Side-chain changes in a minibinder against a thioredoxin domain-containing protein

Our target was a thioredoxin domain-containing protein with this sequence: MVSLKESLGKITIVDFWASWCGPCRAENPNMVALYKDFHSKGLNIIGVSLDKDAAKWKEAIAKDKLVWTQVSHLKYWDEPIAAQYQVQVIPAPFILDASGKLIAKDLKGEALRAKIAELLSK

The starting minibinder, 92 residues long, read: DVHLSEEQREEAIEMIEEAIRKAGGNRRAVELLRDLLRAVRRGDLSERRLRRRLRRIARYANEDVMNILIELAGDFYFEDLSAALFQYAYSQ

The two are predicted to dock like this:
């Protein structure tokens, strides 16, 4: 099991999503672009999926090219990590600093990119 | 309205067809699922009508059909409905 602490970069996005979540799938290309542009600069991403079917989950990872750490307990809305973060709606990206402190949440698209660029320019 | 790519629409059709098979002999569920199937095939993707159709099917859905509905709601961009359907299934 990959611990959150071992997966932290300078900036980490914890991205709650699912293969069956339309807006999650629509945002995934932006997440791929962010990872490509900022991973070497200290960005990590951790995907936490609310899937129940492992095959659909893994197929979506492959199709959307989500190459970063992916975890799921395969429990739909009963995903315990989602409960810990009090996630009630997905997609739900959380931005953490290197110590795991929450900096921002629920940013997407250009706003998310702008925030990541700002945080990693320092 | 909900915007689906051609691929997304075909996947939804396959999921609805599977739900019909899983509904088995529940005539009412099958009728409502076939109505949803026709709507998706013809591109009737009104958010209000799709939400109403999903909720109507849920009243007659067994566990297998319900799981498909939870996922379809998410695929149709209704994450709130997906969560509500999950809660409904476990509160029944």
């Amino acid at each position: 099991m990959v611990s959150l602490k071992e997966s932290l970069g300078k900036i980490t996005i914890v991205d709650f999503w699912a293969s069956w979540c339309g807006p999650c799938r629509a945002e995934n290309p932006n997440m791929v672009a962010l990872y490509k542009d900022f991973h070497s600069k200290g960005l990590n991403i951790i995907g936490v999926s609310l899937d129940k079917d492992a095959a659909k989950w893994k197929e979506a990872i492959a199709k959307d090219k989500l190459v970063w750490t992916q975890v799921s307990h395969l429990k739909y809305w009963d995903e315990p990590i989602a409960a810990q973060y009090q996630v009630q709606v997905i997609p739900a990206p959380f931005i953490l600093d290197a110590s795991g402190k929450l900096i921002a949440k629920d940013l997407k698209g250009e706003a998310l990119r702008a925030k990541i660029a700002e945080l990693l320019s320092k | 309205d909900v915007h689906l790519s051609e691929e997304q629409r075909e996947e939804a059709i396959e999921m609805i067809e599977e739900a019909i098979r899983k509904a088995g002999g529940n005539r009412r569920a099958v009728e409502l699922l076939r109505d949803l199937l026709r709507a998706v095939r013809r591109g009737d993707l009104s958010e209000r009508r799709l939400r109403r159709r999903l909720r109507r099917i849920a009243r007659y859905a067994n566990e297998d059909v319900m799981n498909i509905l939870i996922e379809l709601a998410g695929d149709f961009y209704f994450e709130d409905l997906s969560a509500a359907l999950f809660q409904y299934a476990y509160s029944q």

Every structure and binding outcome here was computed rather than measured.

The first mutant combined Tyr77→Lys and Glu79→Arg, and the model suggested that they left affinity far lower than before. In the starting binder, loop residue Tyr77 lay against the target's Gly22 and Pro23, while Glu79, in helix 5, also touched Pro23. The mutant could not be placed reliably on the target. Long, positive side chains may have suited this nonpolar patch poorly, though neither change could be blamed alone. The starting design remained the parent sequence, meaning the best so far, from which the next mutant was made.

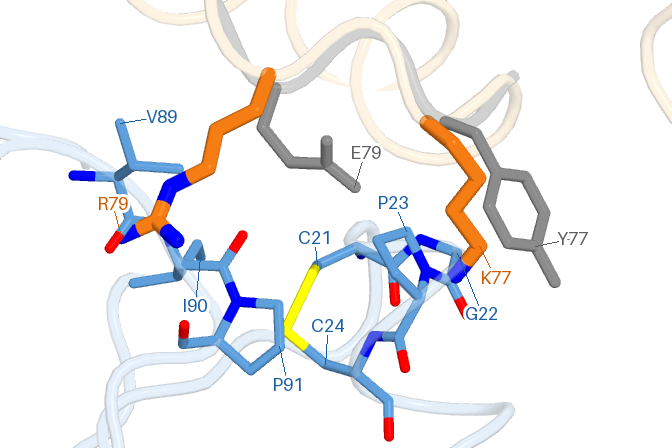
Tyr77→Lys and Glu79→Arg are laid onto the parent's pose near target Gly22 and Pro23, with old side chains gray, new ones orange and target residues blue. Dashes in these pictures mark polar contacts in a single prediction; a bond that most other predictions lack is treated as absent in the text.

For the Glu11→Leu mutant, predicted affinity relative to the parent sequence fell. Glu11, in the binder's first helix, had only grazed the target's Lys63, yet with leucine no dependable binding arrangement emerged. Perhaps a loose attraction between opposite charges was lost, but so slight a contact explained little.

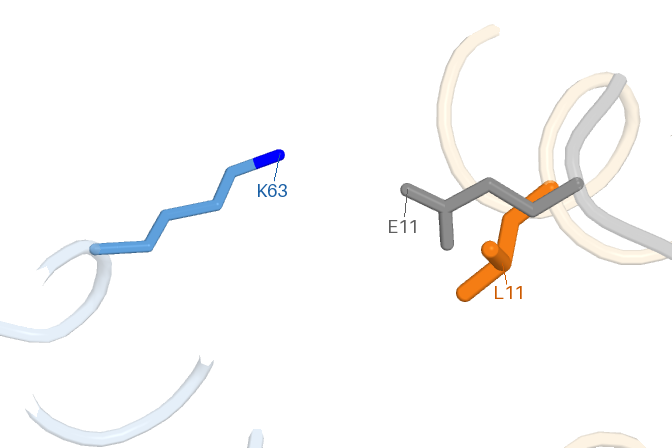
Glu11→Leu is shown beside the target's Lys63.

In binding terms, the mutant carrying Asn67→Asp and Glu71→His was predicted to be impaired. Both positions lay in binder helix 4. Asn67 had rested on the target's Tyr76, while Glu71 touched target Trp20, hydrogen-bonded to Tyr76 and formed a salt bridge with Lys56. The mutant's placement was uncertain. Histidine, being mostly neutral, would probably have given up that salt bridge, although the new charge at position 67 could also have contributed.

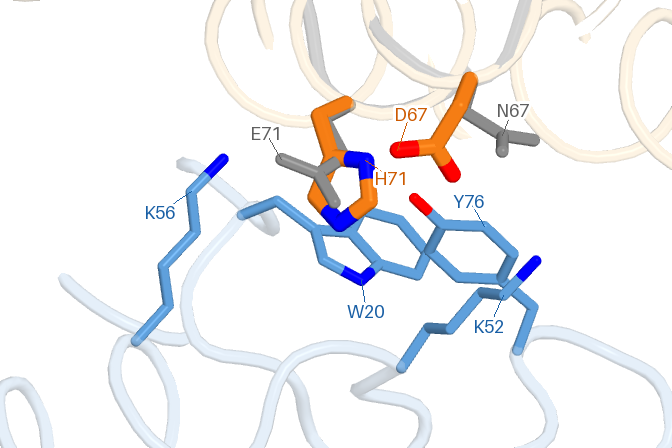
Asn67→Asp and Glu71→His are overlaid on the parent's pose, with target Trp20, Lys52, Lys56 and Tyr76.

Next came Phe86→Trp, which the model suggested left affinity much lower. From binder helix 5, Phe86 had nestled against the target's Tyr76, Trp77 and Asp78. Tryptophan kept the position aromatic but gave no convincing complex, so its larger ring may have been hard to accommodate against this loop.

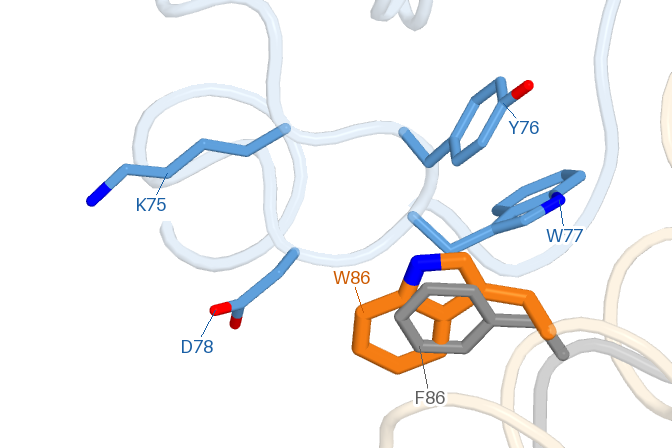
Phe86→Trp is shown against the target loop from Lys75 to Asp78.

With Ala83→Phe, computed affinity dropped below that of the parent sequence. The alanine's methyl group, also on helix 5, had sat against the target's Trp77. One might expect two aromatic rings to pair well, but the model no longer settled on a binding mode. Possibly the rigid phenyl ring could not find a comfortable angle there.

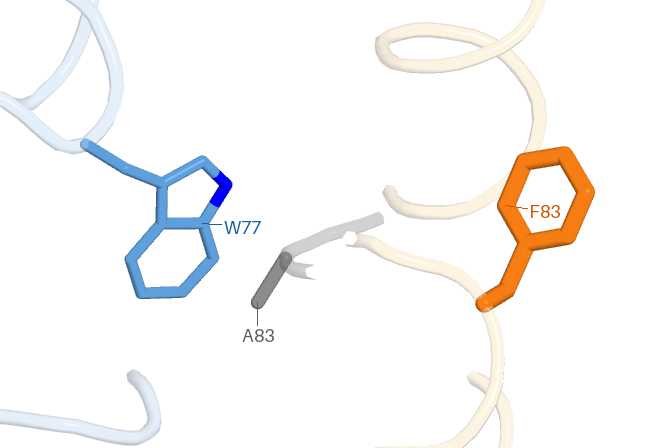
Ala83→Phe is superimposed on the parent's pose beside target Trp77.

Binding was predicted to be impaired for Glu79→Asp. This change kept the negative charge while shortening the side chain by one carbon. Glutamate had leaned on the target's Pro23, whereas the aspartate mutant had no trustworthy fit. Charge alone, it seemed, was not what this position supplied.

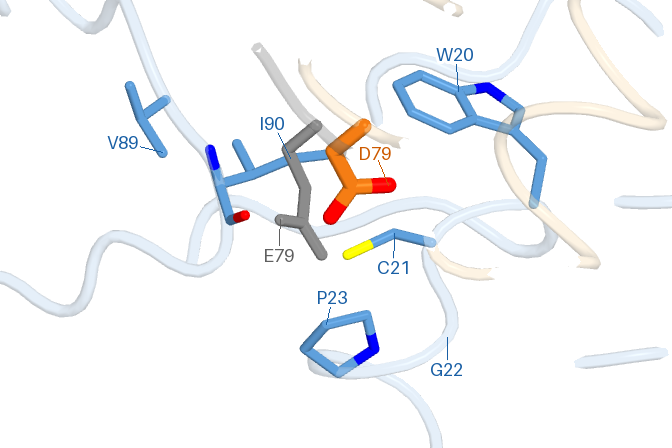
Glu79→Asp appears with target residues including Pro23, Val89 and Ile90.

According to the model, Glu71→Leu left affinity far lower than before. Leucine could in principle have covered the target's Trp20 and Tyr76, as glutamate had, but its side chain could neither pair with Lys56 nor hydrogen-bond to Tyr76. The binder lost its well-defined placement, which suggested that those polar links mattered.

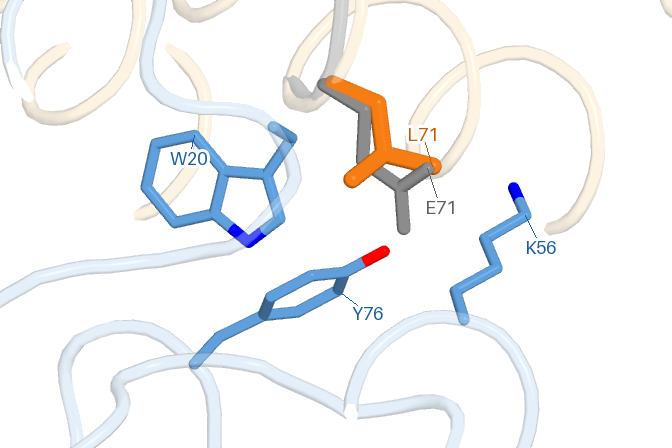
Glu71→Leu is laid onto the parent's pose among target Trp20, Lys56 and Tyr76.

For Phe86→Ala, predicted affinity fell steeply relative to the parent sequence. The change removed the ring that had covered the target's Tyr76, Trp77 and Asp78, and no reliable complex remained. Taken with the tryptophan mutant, this implied that the site preferred a ring of about phenylalanine's size.

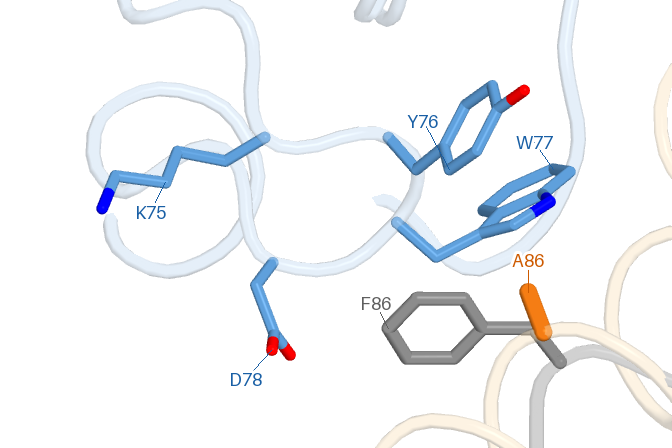
Phe86→Ala is overlaid on the parent's pose beside target Tyr76, Trp77 and Asp78.

Modelled binding for the pair Ile70→Met and Gly74→Trp was severely impaired. In binder helix 4, Ile70 had only brushed the target's Trp20 and Trp77, while Gly74 made a backbone-to-backbone hydrogen bond with target Gly22. The mutant's position was unresolved. Glycine lets backbones approach closely, and tryptophan plausibly blocked that approach, but the methionine's effect could not be separated out.

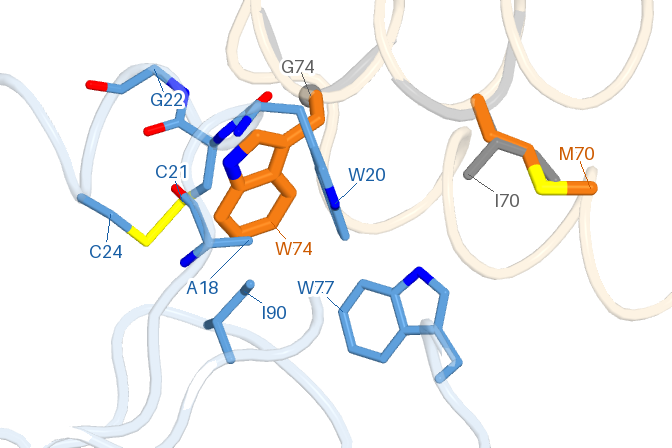
Ile70→Met and Gly74→Trp are set on the parent's pose near target Trp20, Gly22 and Trp77.

The model suggested that Glu79→Thr together with Ala83→Arg left affinity far higher than before. Where Glu79 had touched the target's Pro23, Thr79 lay against target Trp77 and Ile90 and hydrogen-bonded to the Ile90 backbone. Arg83 kept alanine's contact with Trp77 and reached on to target Gln88. The binder also shifted, bringing its Ile70 onto the target's Tyr76.

Threonine offers a methyl group for packing and a hydroxyl for hydrogen bonding, and arginine can lie flexibly along an aromatic ring. Either change, or both, could have produced the gain. This mutant became the parent sequence.

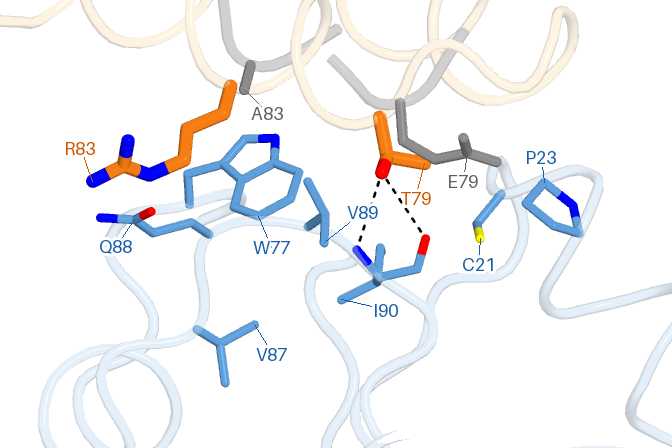
Glu79→Thr and Ala83→Arg are shown with target Pro23, Trp77, Gln88 and Ile90.

For the mutant with Arg83→Trp and Phe86→Trp, expected affinity fell relative to this new parent. The tryptophans kept their predecessors' target partners: Trp77 and Gln88 for position 83, and Tyr76 through Asp78 for position 86. The binder's Thr79, however, traded its contact with target Trp77 for one with Pro23. The extra bulk may have nudged helix 5 into a less favorable seat.

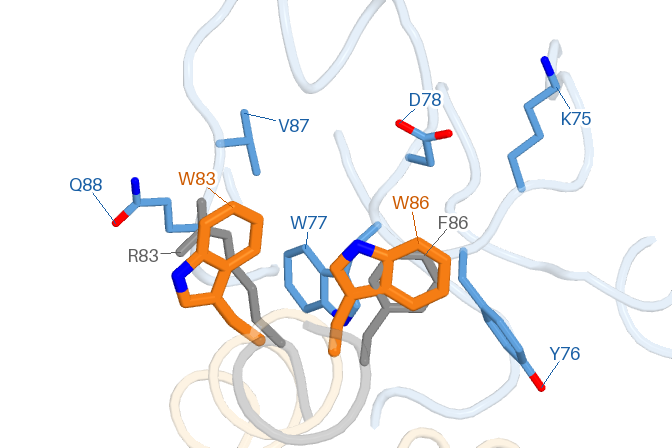
Arg83→Trp and Phe86→Trp are drawn with target Tyr76, Trp77, Asp78 and Gln88.

As for Ile70→Glu, predicted binding was badly impaired. The isoleucine had been resting on the target's Tyr76, and with glutamate the model could not place the binder with any certainty. A likely reason was the cost of drawing a charged group out of water and against an aromatic surface.

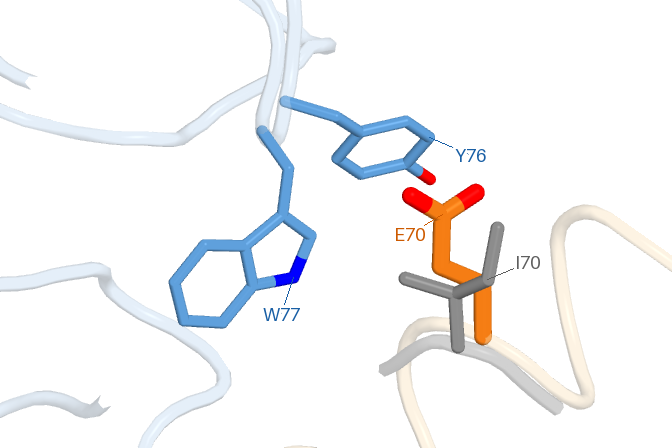
Ile70→Glu is superimposed on the parent's pose next to target Tyr76 and Trp77.

The model indicated that Gly74→Gln with Asp75→Ser left affinity much lower. The original binder residues had bonded backbone to backbone with the target's Gly22 and Trp20, respectively, and Asp75 also lay against Trp20. No credible complex survived the changes. As before, a side chain at position 74 may have held the backbones apart, though again it had not been introduced alone.

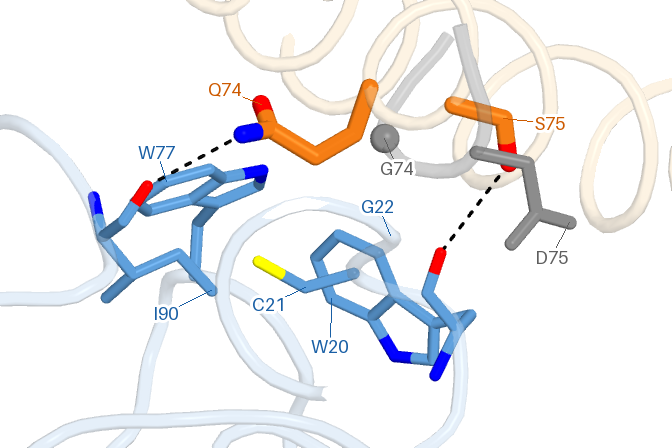
Gly74→Gln and Asp75→Ser appear beside target Trp20, Cys21 and Gly22.

With Glu71→Arg and Arg83→Lys, computed affinity sank far below that of the parent sequence, and the binding geometry became unclear. Lysine preserved the charge at position 83, where arginine had met the target's Trp77 and Gln88. At position 71, however, the charge was reversed opposite target Lys56. Given the earlier leucine result, that reversal was the likelier cause, although unproven.

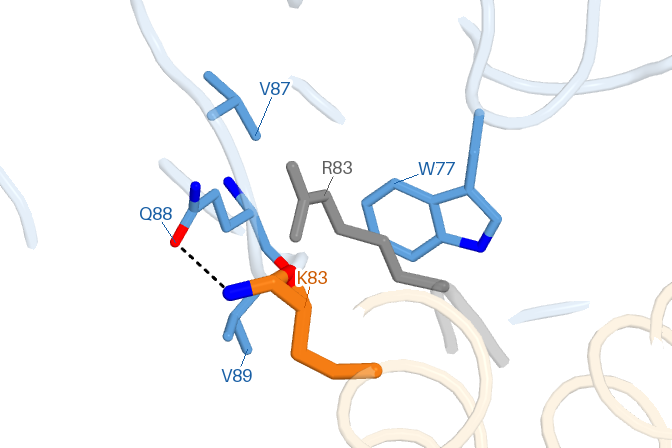
Arg83→Lys is shown with target Trp77, Val87, Gln88 and Val89.

Binding for the Phe86→Tyr mutant was predicted to be essentially unchanged. Tyrosine retained the ring's contacts with the target's Tyr76, Trp77 and Asp78 and added a hydrogen bond to Asp78. That bond may only have repaid the cost of removing water from the two partners. The parent sequence kept its phenylalanine.

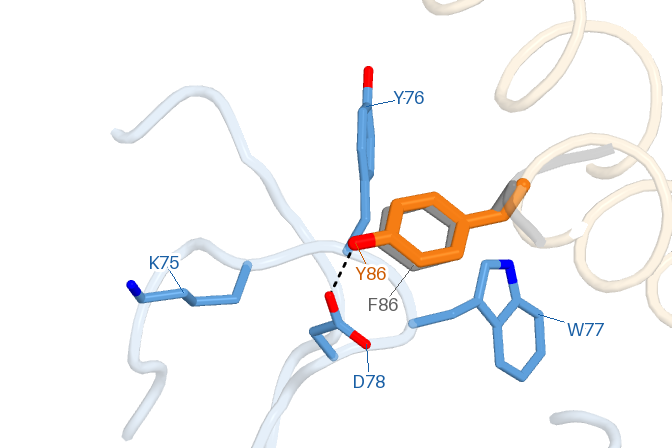
Phe86→Tyr is drawn alongside target residues Lys75 through Asp78.

The model suggested that Thr79→Phe left affinity far lower than before. Threonine had fitted against the target's Trp77 and Ile90, bonding to the latter's backbone, whereas phenylalanine yielded no dependable arrangement. It lacked the hydroxyl for that bond and was probably too large for the space.

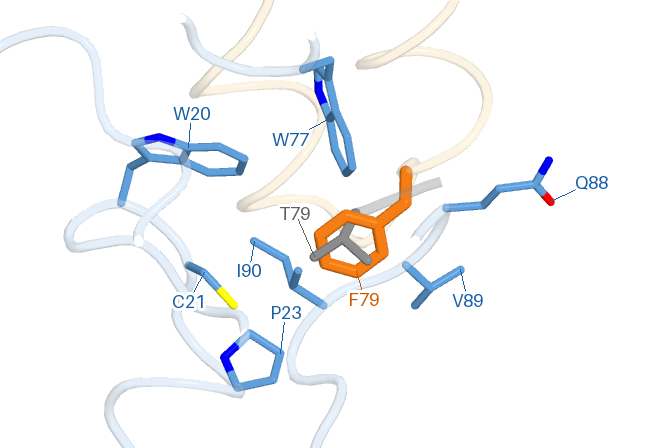
Thr79→Phe appears among target residues including Pro23, Trp77 and Ile90.

For Tyr77→Leu, predicted affinity fell sharply relative to the parent sequence. Leucine in this binder loop still touched the target's Gly22 and Pro23, and the losses appeared elsewhere. The binder's Asn67 gave up a backbone hydrogen bond with target Tyr76, and its Asp75 no longer packed against target Trp20. Flat aromatic rings stack well on proline, so tyrosine may have steadied the neighboring helix in a way leucine could not.

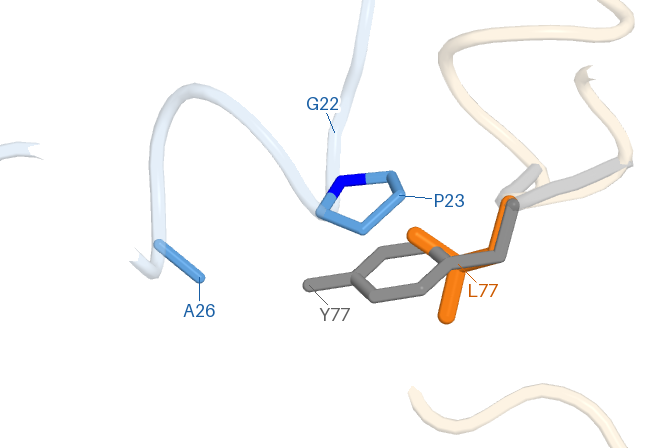
Tyr77→Leu is shown by the target's Gly22, Pro23 and Ala26.

In the Tyr90→Lys mutant, modelled binding was greatly improved. Tyr90, on binder helix 5, had made no consistent contact with the target. Lysine lay against the target's Asp78 and formed a salt bridge with it, apparently extending the interface through a complementary charge. The change was carried into the parent sequence.

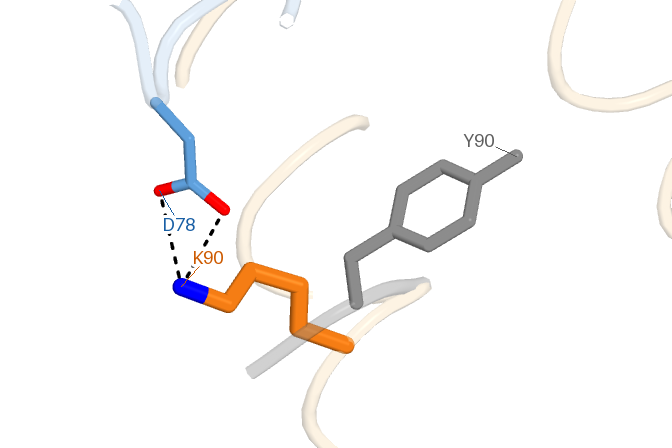
Tyr90→Lys is shown with the target's Asp78.

The model suggested that Asp75→Val left affinity higher than before. Valine kept the backbone hydrogen bond to the target's Trp20, although both this position and the binder's Ser82 stopped packing on that residue. The contacts therefore did not explain the gain; shedding an unpaired charge near the interface was one possibility. This change was also kept.

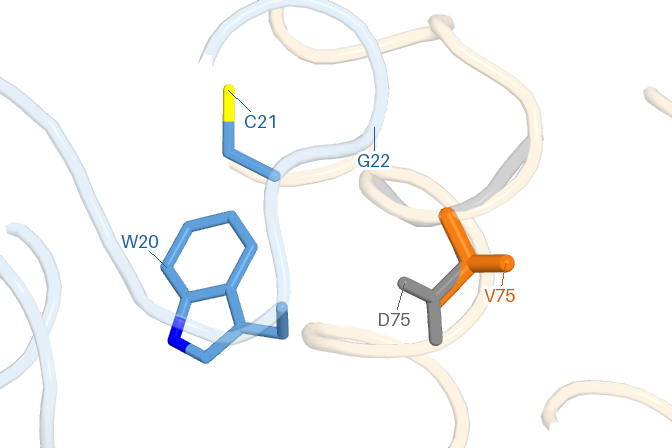
Asp75→Val is drawn next to target Trp20, Cys21 and Gly22.

The best design overall thus carried Asp75→Val, Glu79→Thr, Ala83→Arg and Tyr90→Lys. It had a confidently modelled interface and was predicted to bind far better than the starting design.

Its sequence was: DVHLSEEQREEAIEMIEEAIRKAGGNRRAVELLRDLLRAVRRGDLSERRLRRRLRRIARYANEDVMNILIELAGVFYFTDLSRALFQYAKSQ

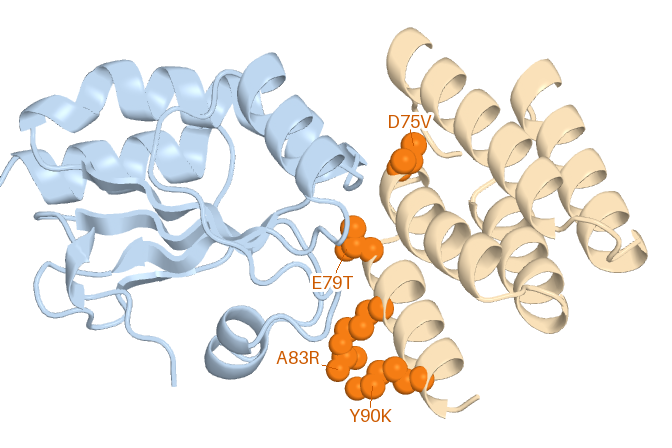
The whole final complex shows the target in pale blue and the binder in pale orange, with side chains that differ from the start as orange spheres.

So what did this target want from a binder? Along helix 4, the predictions favored a nonpolar Ile70 against the target's Tyr76, with Asn67 alongside, and an acidic Glu71 linking target Lys56 and Tyr76. Binder positions 74 and 75 supplied backbone hydrogen bonds to target Gly22 and Trp20, and did best as glycine and valine. In the following loop, an aromatic Tyr77 was preferred over the target's Gly22 and Pro23.

Along helix 5, the predictions favored a small, hydroxyl-bearing Thr79 at the backbone of target Ile90 and a long Arg83 across target Trp77 and Gln88, two residues that arrived as a pair. Ser82 added a hydrogen bond to that same tryptophan. Position 86 called for phenylalanine or tyrosine, and position 90 for a positive charge facing the target's Asp78.

The predictions argued against losing the glutamate at 11 or 71, putting an acid at 70, trading the ring at 77 for leucine, placing large rings at 79 or 83, and making 86 much larger or smaller. Replacing Gly74 also looked risky, though that evidence came only from paired changes.